# Design review: a minibinder against 4-carboxymethyl-4-methylbutenolide mutase

The target is 4-carboxymethyl-4-methylbutenolide mutase, an enzyme from Pseudomonas reinekei.

Target sequence: MIRILYLLVKPESMSHEQFRKECVVHFQMSAGMPGLHKYEVRLVAGNPTDTHVPYLDVGRIDAIGECWFASEEQYQVYMESDIRKAWFEHGKYFIGQLKPFVTEELV

The starting design is a three-helix minibinder of 91 residues: NNEEKRKKVLRFLLDFMQEEMQEAQEEGFSERLIKKAYAFFLSLLAKIIDEYLDKGIFNEELDKKVKKLMEKFEEFIKELAKENEKEKKEQ

Folding the sequences together gives this model.
């Protein structure tokens, strides 16, 4: 399983309420994505403050998204799809900044 | 400018899509049919993006194509509604 994690920052011009609605729309559209096994999005509700490890200072993150792909072949189907390109156009509309991470399962 | 025109067209089509998909969900479309509808809409939207928006074309030809997209999607939803009724009767 290939998993890509995304940190999302809303555009400065967009309200948190509108951003929340666009996240739901983006999730609903993901049902039509070829090659995509699963999509999930979570809003950042807060930052815990009681840890012994220094915090990373990266500014506000508004949401965390994640895509799952069953195989490299399915990931290539997704990446080559015109449907994905249209989905990403919606992404450009409601995402001000994006940081993607390709992850590796450890446990 | 072209970025503002682009956003306006995308917002319009996405709002149209959401209205149609809400109606489909209220009619009890199966998950399979919902998936088909989103995939079809996005394929039509991709063509509008490639042929018009990415080329900076925001004229009467785009307007006609947007109207045609909406007609095609509505017709597709009607066909899925027939399939949905058949699925319900066979359960």
């Amino acid at each position: 399983m290939i998993r890509i994690l995304y940190l999302l920052v809303k555009p400065e011009s967009m309200s948190h309420e509108q951003f929340r609605k666009e996240c739901v729309v983006h999730f609903q559209m993901s049902a039509g994505m070829p090659g995509l096994h699963k999509y999930e999005v979570r809003l950042v509700a807060g930052n815990p403050t009681d840890t012994h490890v220094p915090y990373l200072d990266v500014g506000r993150i508004d949401a965390i998204g994640e895509c799952w792909f069953a195989s490299e072949e399915q990931y290539q189907v997704y990446m080559e799809s015109d449907i994905r390109k249209a989905w990403f156009e919606h992404g450009k509309y409601f995402i001000g900044q994006l940081k993607p991470f390709v992850t590796e399962e450890l446990v | 400018n072209n970025e503002e025109k682009r956003k306006k067209v995308l917002r319009f089509l996405l709002d149209f899509m959401q209205e149609e998909m809400q109606e489909a969900q209220e009619e009890g479309f199966s998950e399979r049919l919902i998936k088909k509808a989103y995939a079809f809409f996005l394929s039509l939207l991709a063509k509008i993006i490639d042929e018009y928006l990415d080329k900076g074309i925001f004229n009467e030809e785009l307007d006609k194509k947007v109207k045609k997209l909406m007609e095609k999607f509505e017709e597709f939803i009607k066909e899925l509604a027939k399939e949905n009724e058949k699925e319900k009767k066979e359960q």

The site is mostly helical. Target residues V25, M29, I83 and A86 offer a nonpolar surface, accompanied by the rings of H90 and Y93, the acids E22, D82 and E89, and the small A31 and G32. The binder meets it with helices 1 and 2.

However plausible they seem, all structures and binding effects here are computed, not measured. Below, target residues are labelled as such, and all others belong to the binder.

## Trial 1: E3K/G56H

Neither E3, in helix 1, nor G56, in a loop, has a steady contact with the target. With both mutated, the modelled interface is essentially unchanged, and the starting design stays. The new side chains also find no partner, and a salt bridge that appears between D50 and target K85 brings no evident benefit.

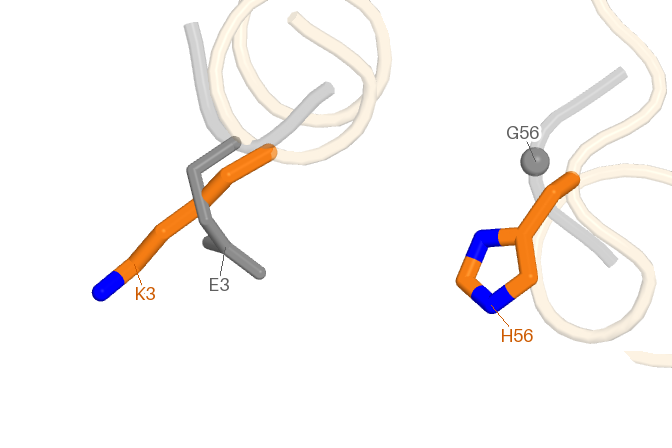
E3K/G56H, with old side chains gray and new ones orange; target residues, blue in the close-ups, are too distant to be drawn here. In every panel, a dashed line is a polar contact in that particular model; only those that persist from model to model count as bonds in the text.

## Trial 2: R6Y/M17L/L42V

In helix 1, R6 forms a salt bridge with target E89 and M17 rests against target M29. L42, in helix 2, touches target M29, I83 and A86. The combination is predicted to destabilize the complex and is dropped.

Y6 trades the salt bridge for a hydrogen bond and packing, L17 loses its contact, and both V42 and L45 let go of target A86. Shorter side chains probably cover the nonpolar surface less well, though the lost charge pair may also matter.

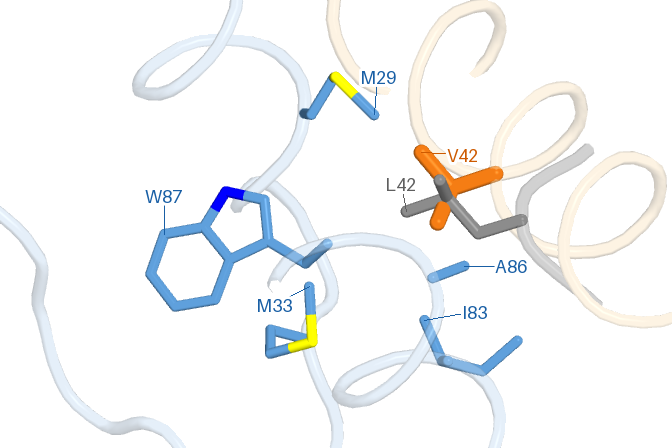
L42V beside target M29, M33, I83, A86 and W87.

## Trial 3: M17Q/L42F/E61K

M17 and L42 share target M29 as a partner, while E61, in helix 3, has none. The modelled interface deteriorates sharply, and the mutations are discarded. The binder cannot be placed reliably, so its contacts are unknown. Glutamine may be too polar here, or phenylalanine too bulky.

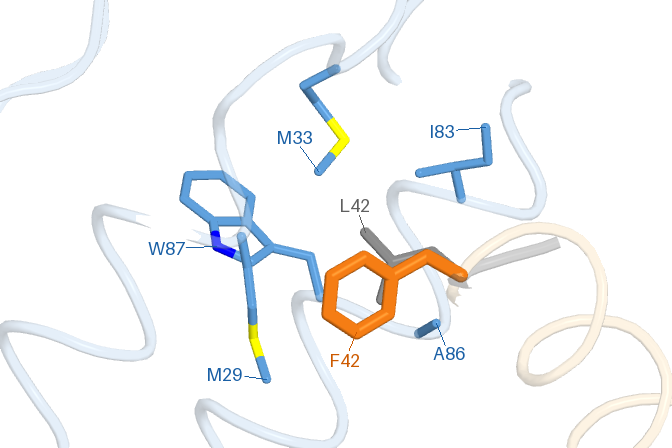
L42F with target M29, I83, A86 and their neighbours.

## Trial 4: K7W/R11L/A39L

K7 grazes target Y93, R11 lies against that tyrosine and hydrogen-bonds to it, and A39 in helix 2 sits on target G32. Predicted stability stays about level, so the starting design is retained.

W7 lies against target K92 and Y93, L11 keeps the ring contact without the hydrogen bond, and L39 switches to target I83. The added packing may offset what is lost.

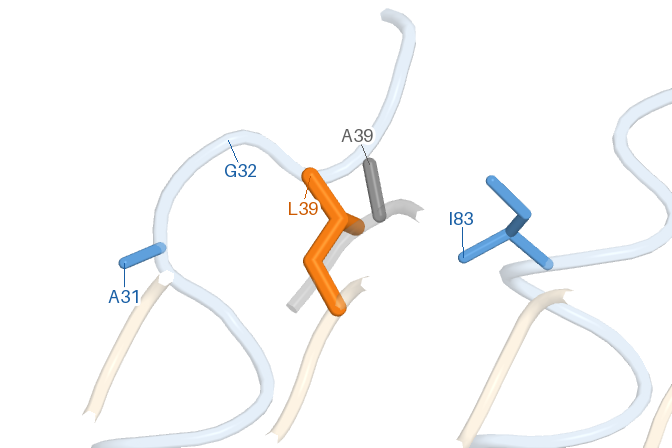
A39L near target A31, G32 and I83.

## Trial 5: R11G/I49V

This trial removes the R11 side chain from target Y93 and shortens I49, which touches target A86 and E89 from helix 2. The modelled interface probably deteriorates, and the pair is not kept.

G11 hardly reaches the tyrosine, V49 retains only target E89, and M17 parts from target M29. Thinner packing is a plausible cause.

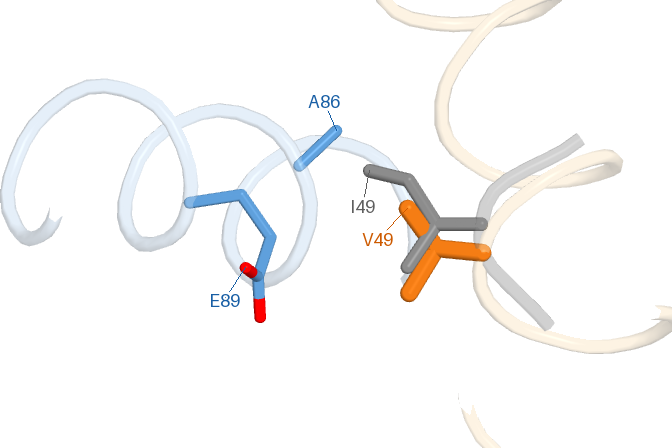
I49V facing target A86 and E89.

## Trial 6: R11M/Y38S/A39Y

R11 engages target Y93, while in helix 2, Y38 covers target Q28 and M29 and A39 meets target G32. These mutations are predicted to destabilize the complex greatly and are rejected.

M11 and Y39 still touch the same partners, and S38 hydrogen-bonds to the backbone of target Q28 and M29. However, the hydrogen bond to target Y93 goes, I49 leaves target E89, and D15 approaches the like charge of target E22. Moving a large ring from position 38 to 39 may seat the binder less well.

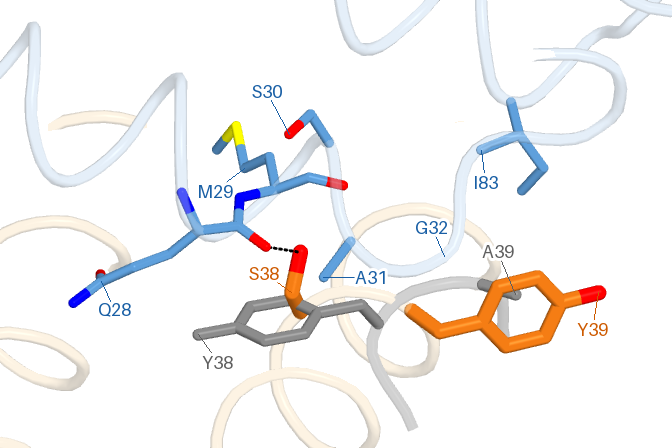
Y38S/A39Y along target Q28 to G32, with target I83.

## Trial 7: L42N/E51K/K68E

L42 sits among target M29, I83 and A86, whereas E51 in helix 2 and K68 in helix 3 make no lasting contact. The modelled interface improves, and this becomes the best design so far.

N42 hydrogen-bonds to the backbone of target M29 and still touches target I83. K7 and L10 settle against target Y93 and D50 pairs with target K85, although Y38 and A46 give up some packing. The amide may help by satisfying a backbone group, but the two charge reversals could also be responsible.

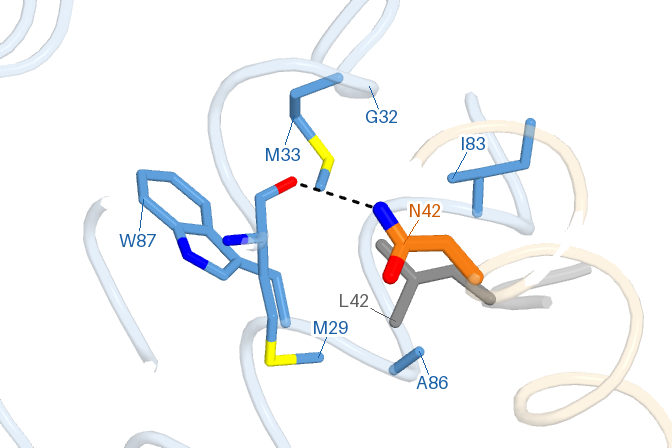
L42N among target M29, G32, M33, I83, A86 and W87.

## Trial 8: K7L/R11L/K35I

In the best design so far, K7 and R11 both touch target Y93, R11 forms a salt bridge with target E22, and K35 in helix 2 rests on target A31. Making all three nonpolar is predicted to destabilize the complex severely, and they stay as they were.

No dependable binding geometry emerges. Losing positive charge near an acidic site may contribute, though R11L is tolerated alongside W7 in trial 4, so its effect seems to depend on context.

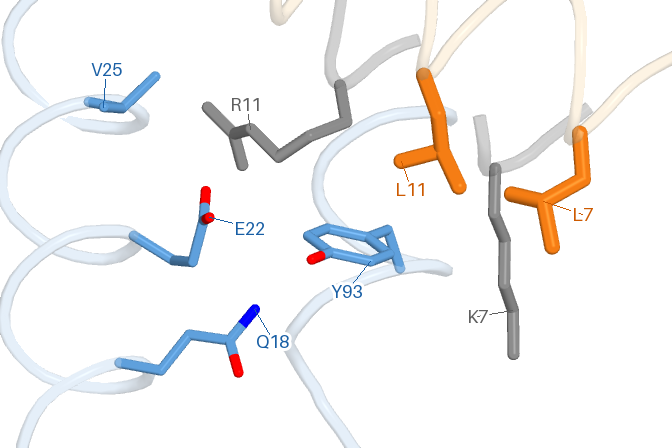
K7L/R11L with target Q18, E22, V25 and Y93.

## Trial 9: K7M/R11H

The same two neighbours of target Y93 change, including the arginine paired with target E22, while K35 remains. The modelled interface deteriorates greatly, and the pair is dropped. The binder's placement is too uncertain to read contacts. Methionine and histidine may give up the positive charges without supplying the broad packing of a tryptophan at position 7.

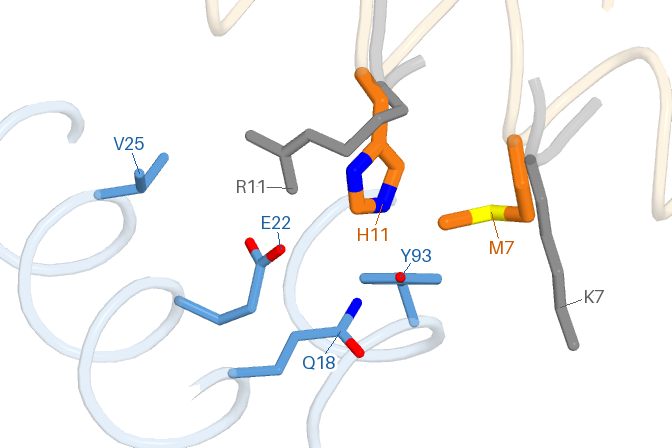
K7M/R11H near target Q18, E22, V25 and Y93.

## Trial 10: N1S/K7A/N42L

The terminal N1 has no steady partner, K7 leans on target Y93, and N42 bonds to the backbone of target M29. This set is predicted to destabilize the complex and is not adopted.

L42 touches target M29, I83, A86 and W87, but the binder shifts. A7 makes no contact, L10 leaves target Y93, and R11 separates from target E22, while L14, D15 and Q18 take up those partners. Shortening K7 may loosen helix 1, although its effect is not isolated.

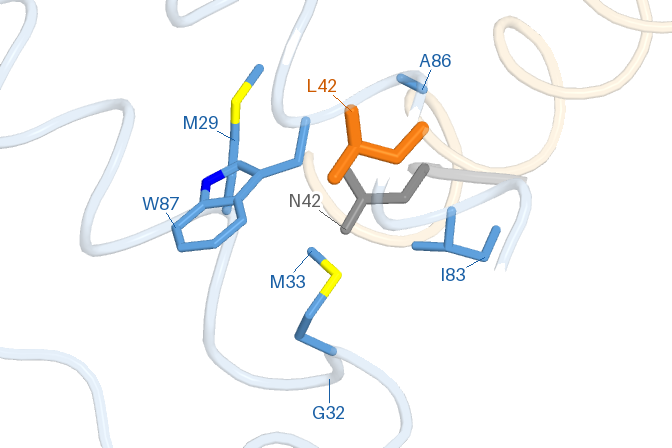
N42L with target M29, I83, A86 and W87.

## Trial 11: Q25Y/D63E

Q25 in helix 1 and D63 in helix 3 both lack steady target contacts. A slight improvement in the modelled interface makes this the best design so far. Neither new residue engages the target, so the contacts do not explain the gain.

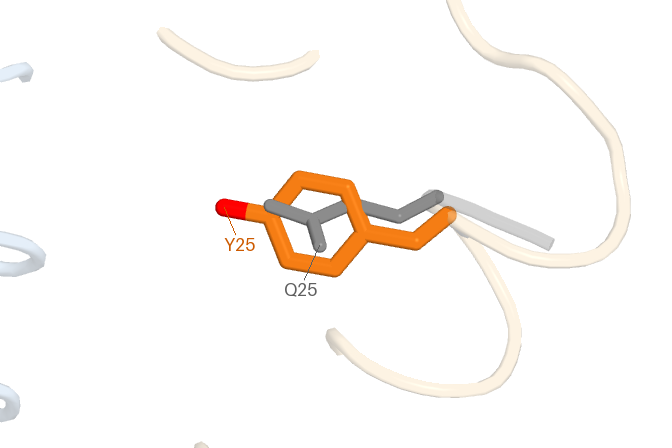
Q25Y, with no target residue near enough to draw.

## Trial 12: R11H/N42Y

R11 pairs with target E22, and N42 contacts target I83 and the backbone of target M29. The modelled interface deteriorates markedly, and both mutations are discarded.

The prediction gives no trustworthy arrangement. Both aromatic residues tried at position 42 accompany large setbacks, which suggests limited room, but so do both appearances of H11.

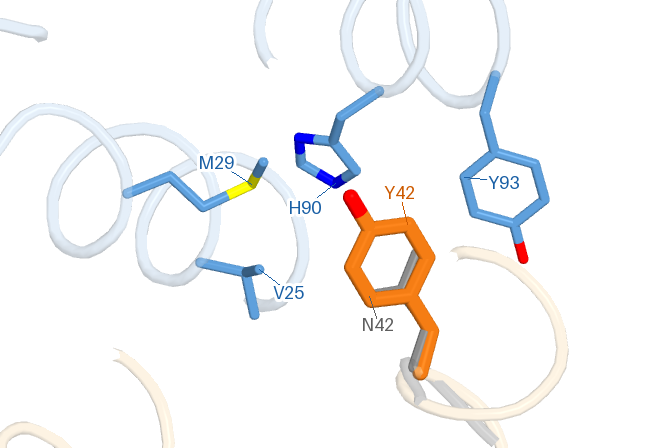
N42Y, with the old binder overlaid on the new pose, and target V25, M29, H90 and Y93.

## Trial 13: V9I/M17L/K86E

M17 touches target M29, while V9 in helix 1 and K86 in helix 3 have no regular partners. Together the mutations are predicted to destabilize the complex, and none is carried forward.

L17 only brushes target M29, I49 loses target A86, and D50 nears the like charge of target D82, although Y38 and N42 gain packing. As in trial 2, branched leucine seems to lack methionine's reach.

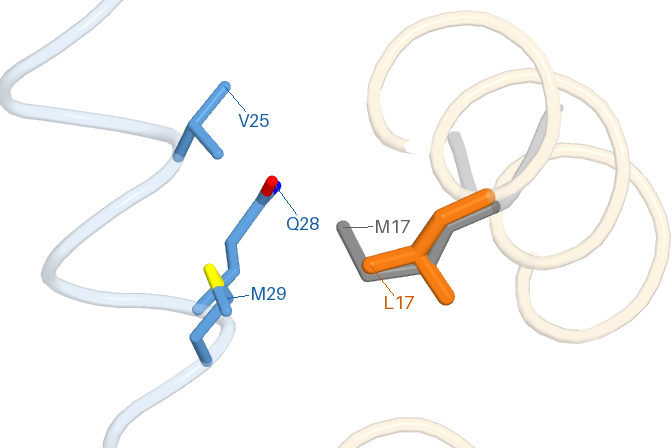
M17L opposite target V25, Q28 and M29.

## Trial 14: F12K/N42L/K51E

F12 in helix 1 and K51 make no steady contact, and N42 holds its hydrogen bond to the target M29 backbone. The modelled interface is about as good as before, so the best design so far stands.

L42 again meets target M29, I83 and A86, and Y38 and A46 regain their packing, while K7, L14 and Q18 lose contacts. Leucine's nonpolar fit may roughly balance asparagine's hydrogen bond, which cautions against crediting trial 7 to N42 alone.

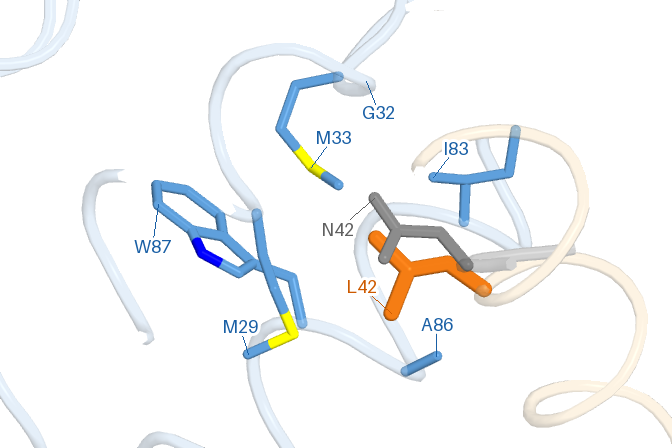
N42L beside target M29, G32, M33, I83, A86 and W87.

## Trial 15: F16V/Q18L/N42L

In helix 1, F16 has no steady partner, while Q18 touches target V25 and hydrogen-bonds to target Q28. N42 contacts target M29 and I83. The trio is predicted to stabilize the complex slightly and is kept.

L18 stays on target V25 without the hydrogen bond, L42 spans target M29, I83 and A86, and Y38 returns to target M29. A more continuous nonpolar face may outweigh the lost hydrogen bonds, but no single mutation can take the credit.

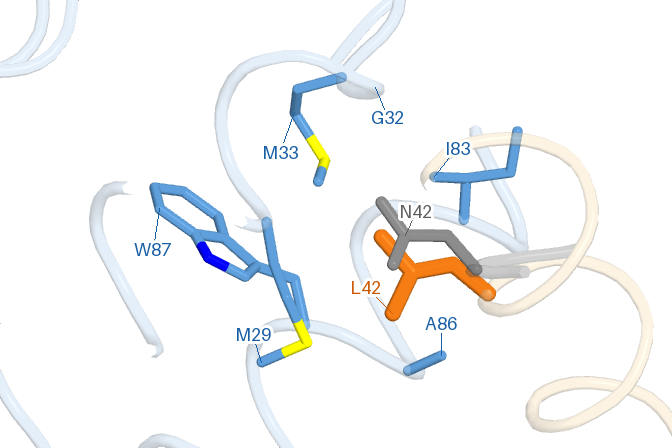
N42L set against target M29, I83, A86 and nearby residues.

## The final design

The best design overall comes from trial 15: NNEEKRKKVLRFLLDVMLEEMQEAYEEGFSERLIKKAYAFFLSLLAKIIDKYLDKGIFNEELEKKVKELMEKFEEFIKELAKENEKEKKEQ

It carries F16V/Q18L/Q25Y/E51K/D63E/K68E, with position 42 back at leucine. Its modelled interface is confidently predicted and greatly improved over the start. Of the changed residues, only L18 steadily touches the target, so direct contacts leave much of the gain unexplained.

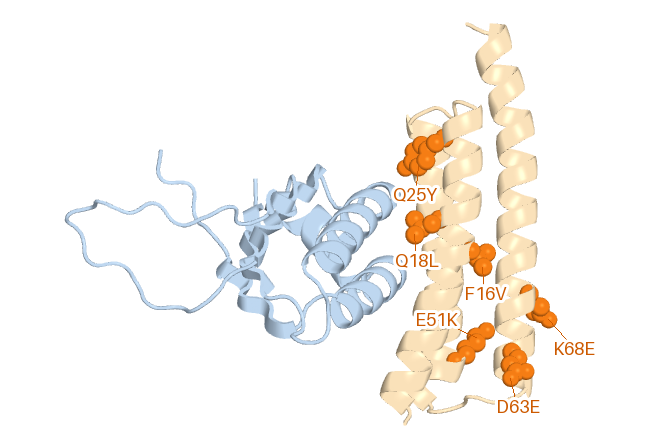
The final complex, with the target pale blue, the binder pale orange and side chains that differ from the start as orange spheres.

## What this target wants

The predictions favor a nonpolar centre around target M29, supplied by L14, M17, Y38 and L42. L18 extends it to target V25, and L45 and I49 to target A86. Methionine appears preferable to leucine or glutamine at position 17. Position 42 accommodates leucine or asparagine, whereas designs with valine or an aromatic ring there fare worse.

At the edge, the predictions favor long, basic side chains: R6 for target E89, K7 for target Y93, and R11 for target E22 and Y93. Tryptophan at 7 with leucine at 11 is tolerated in one setting, but other replacements at these positions accompany setbacks.

The models also argue against shrinking Y38 or I49. Every trial combines mutations, so these preferences are inferences about predicted binding.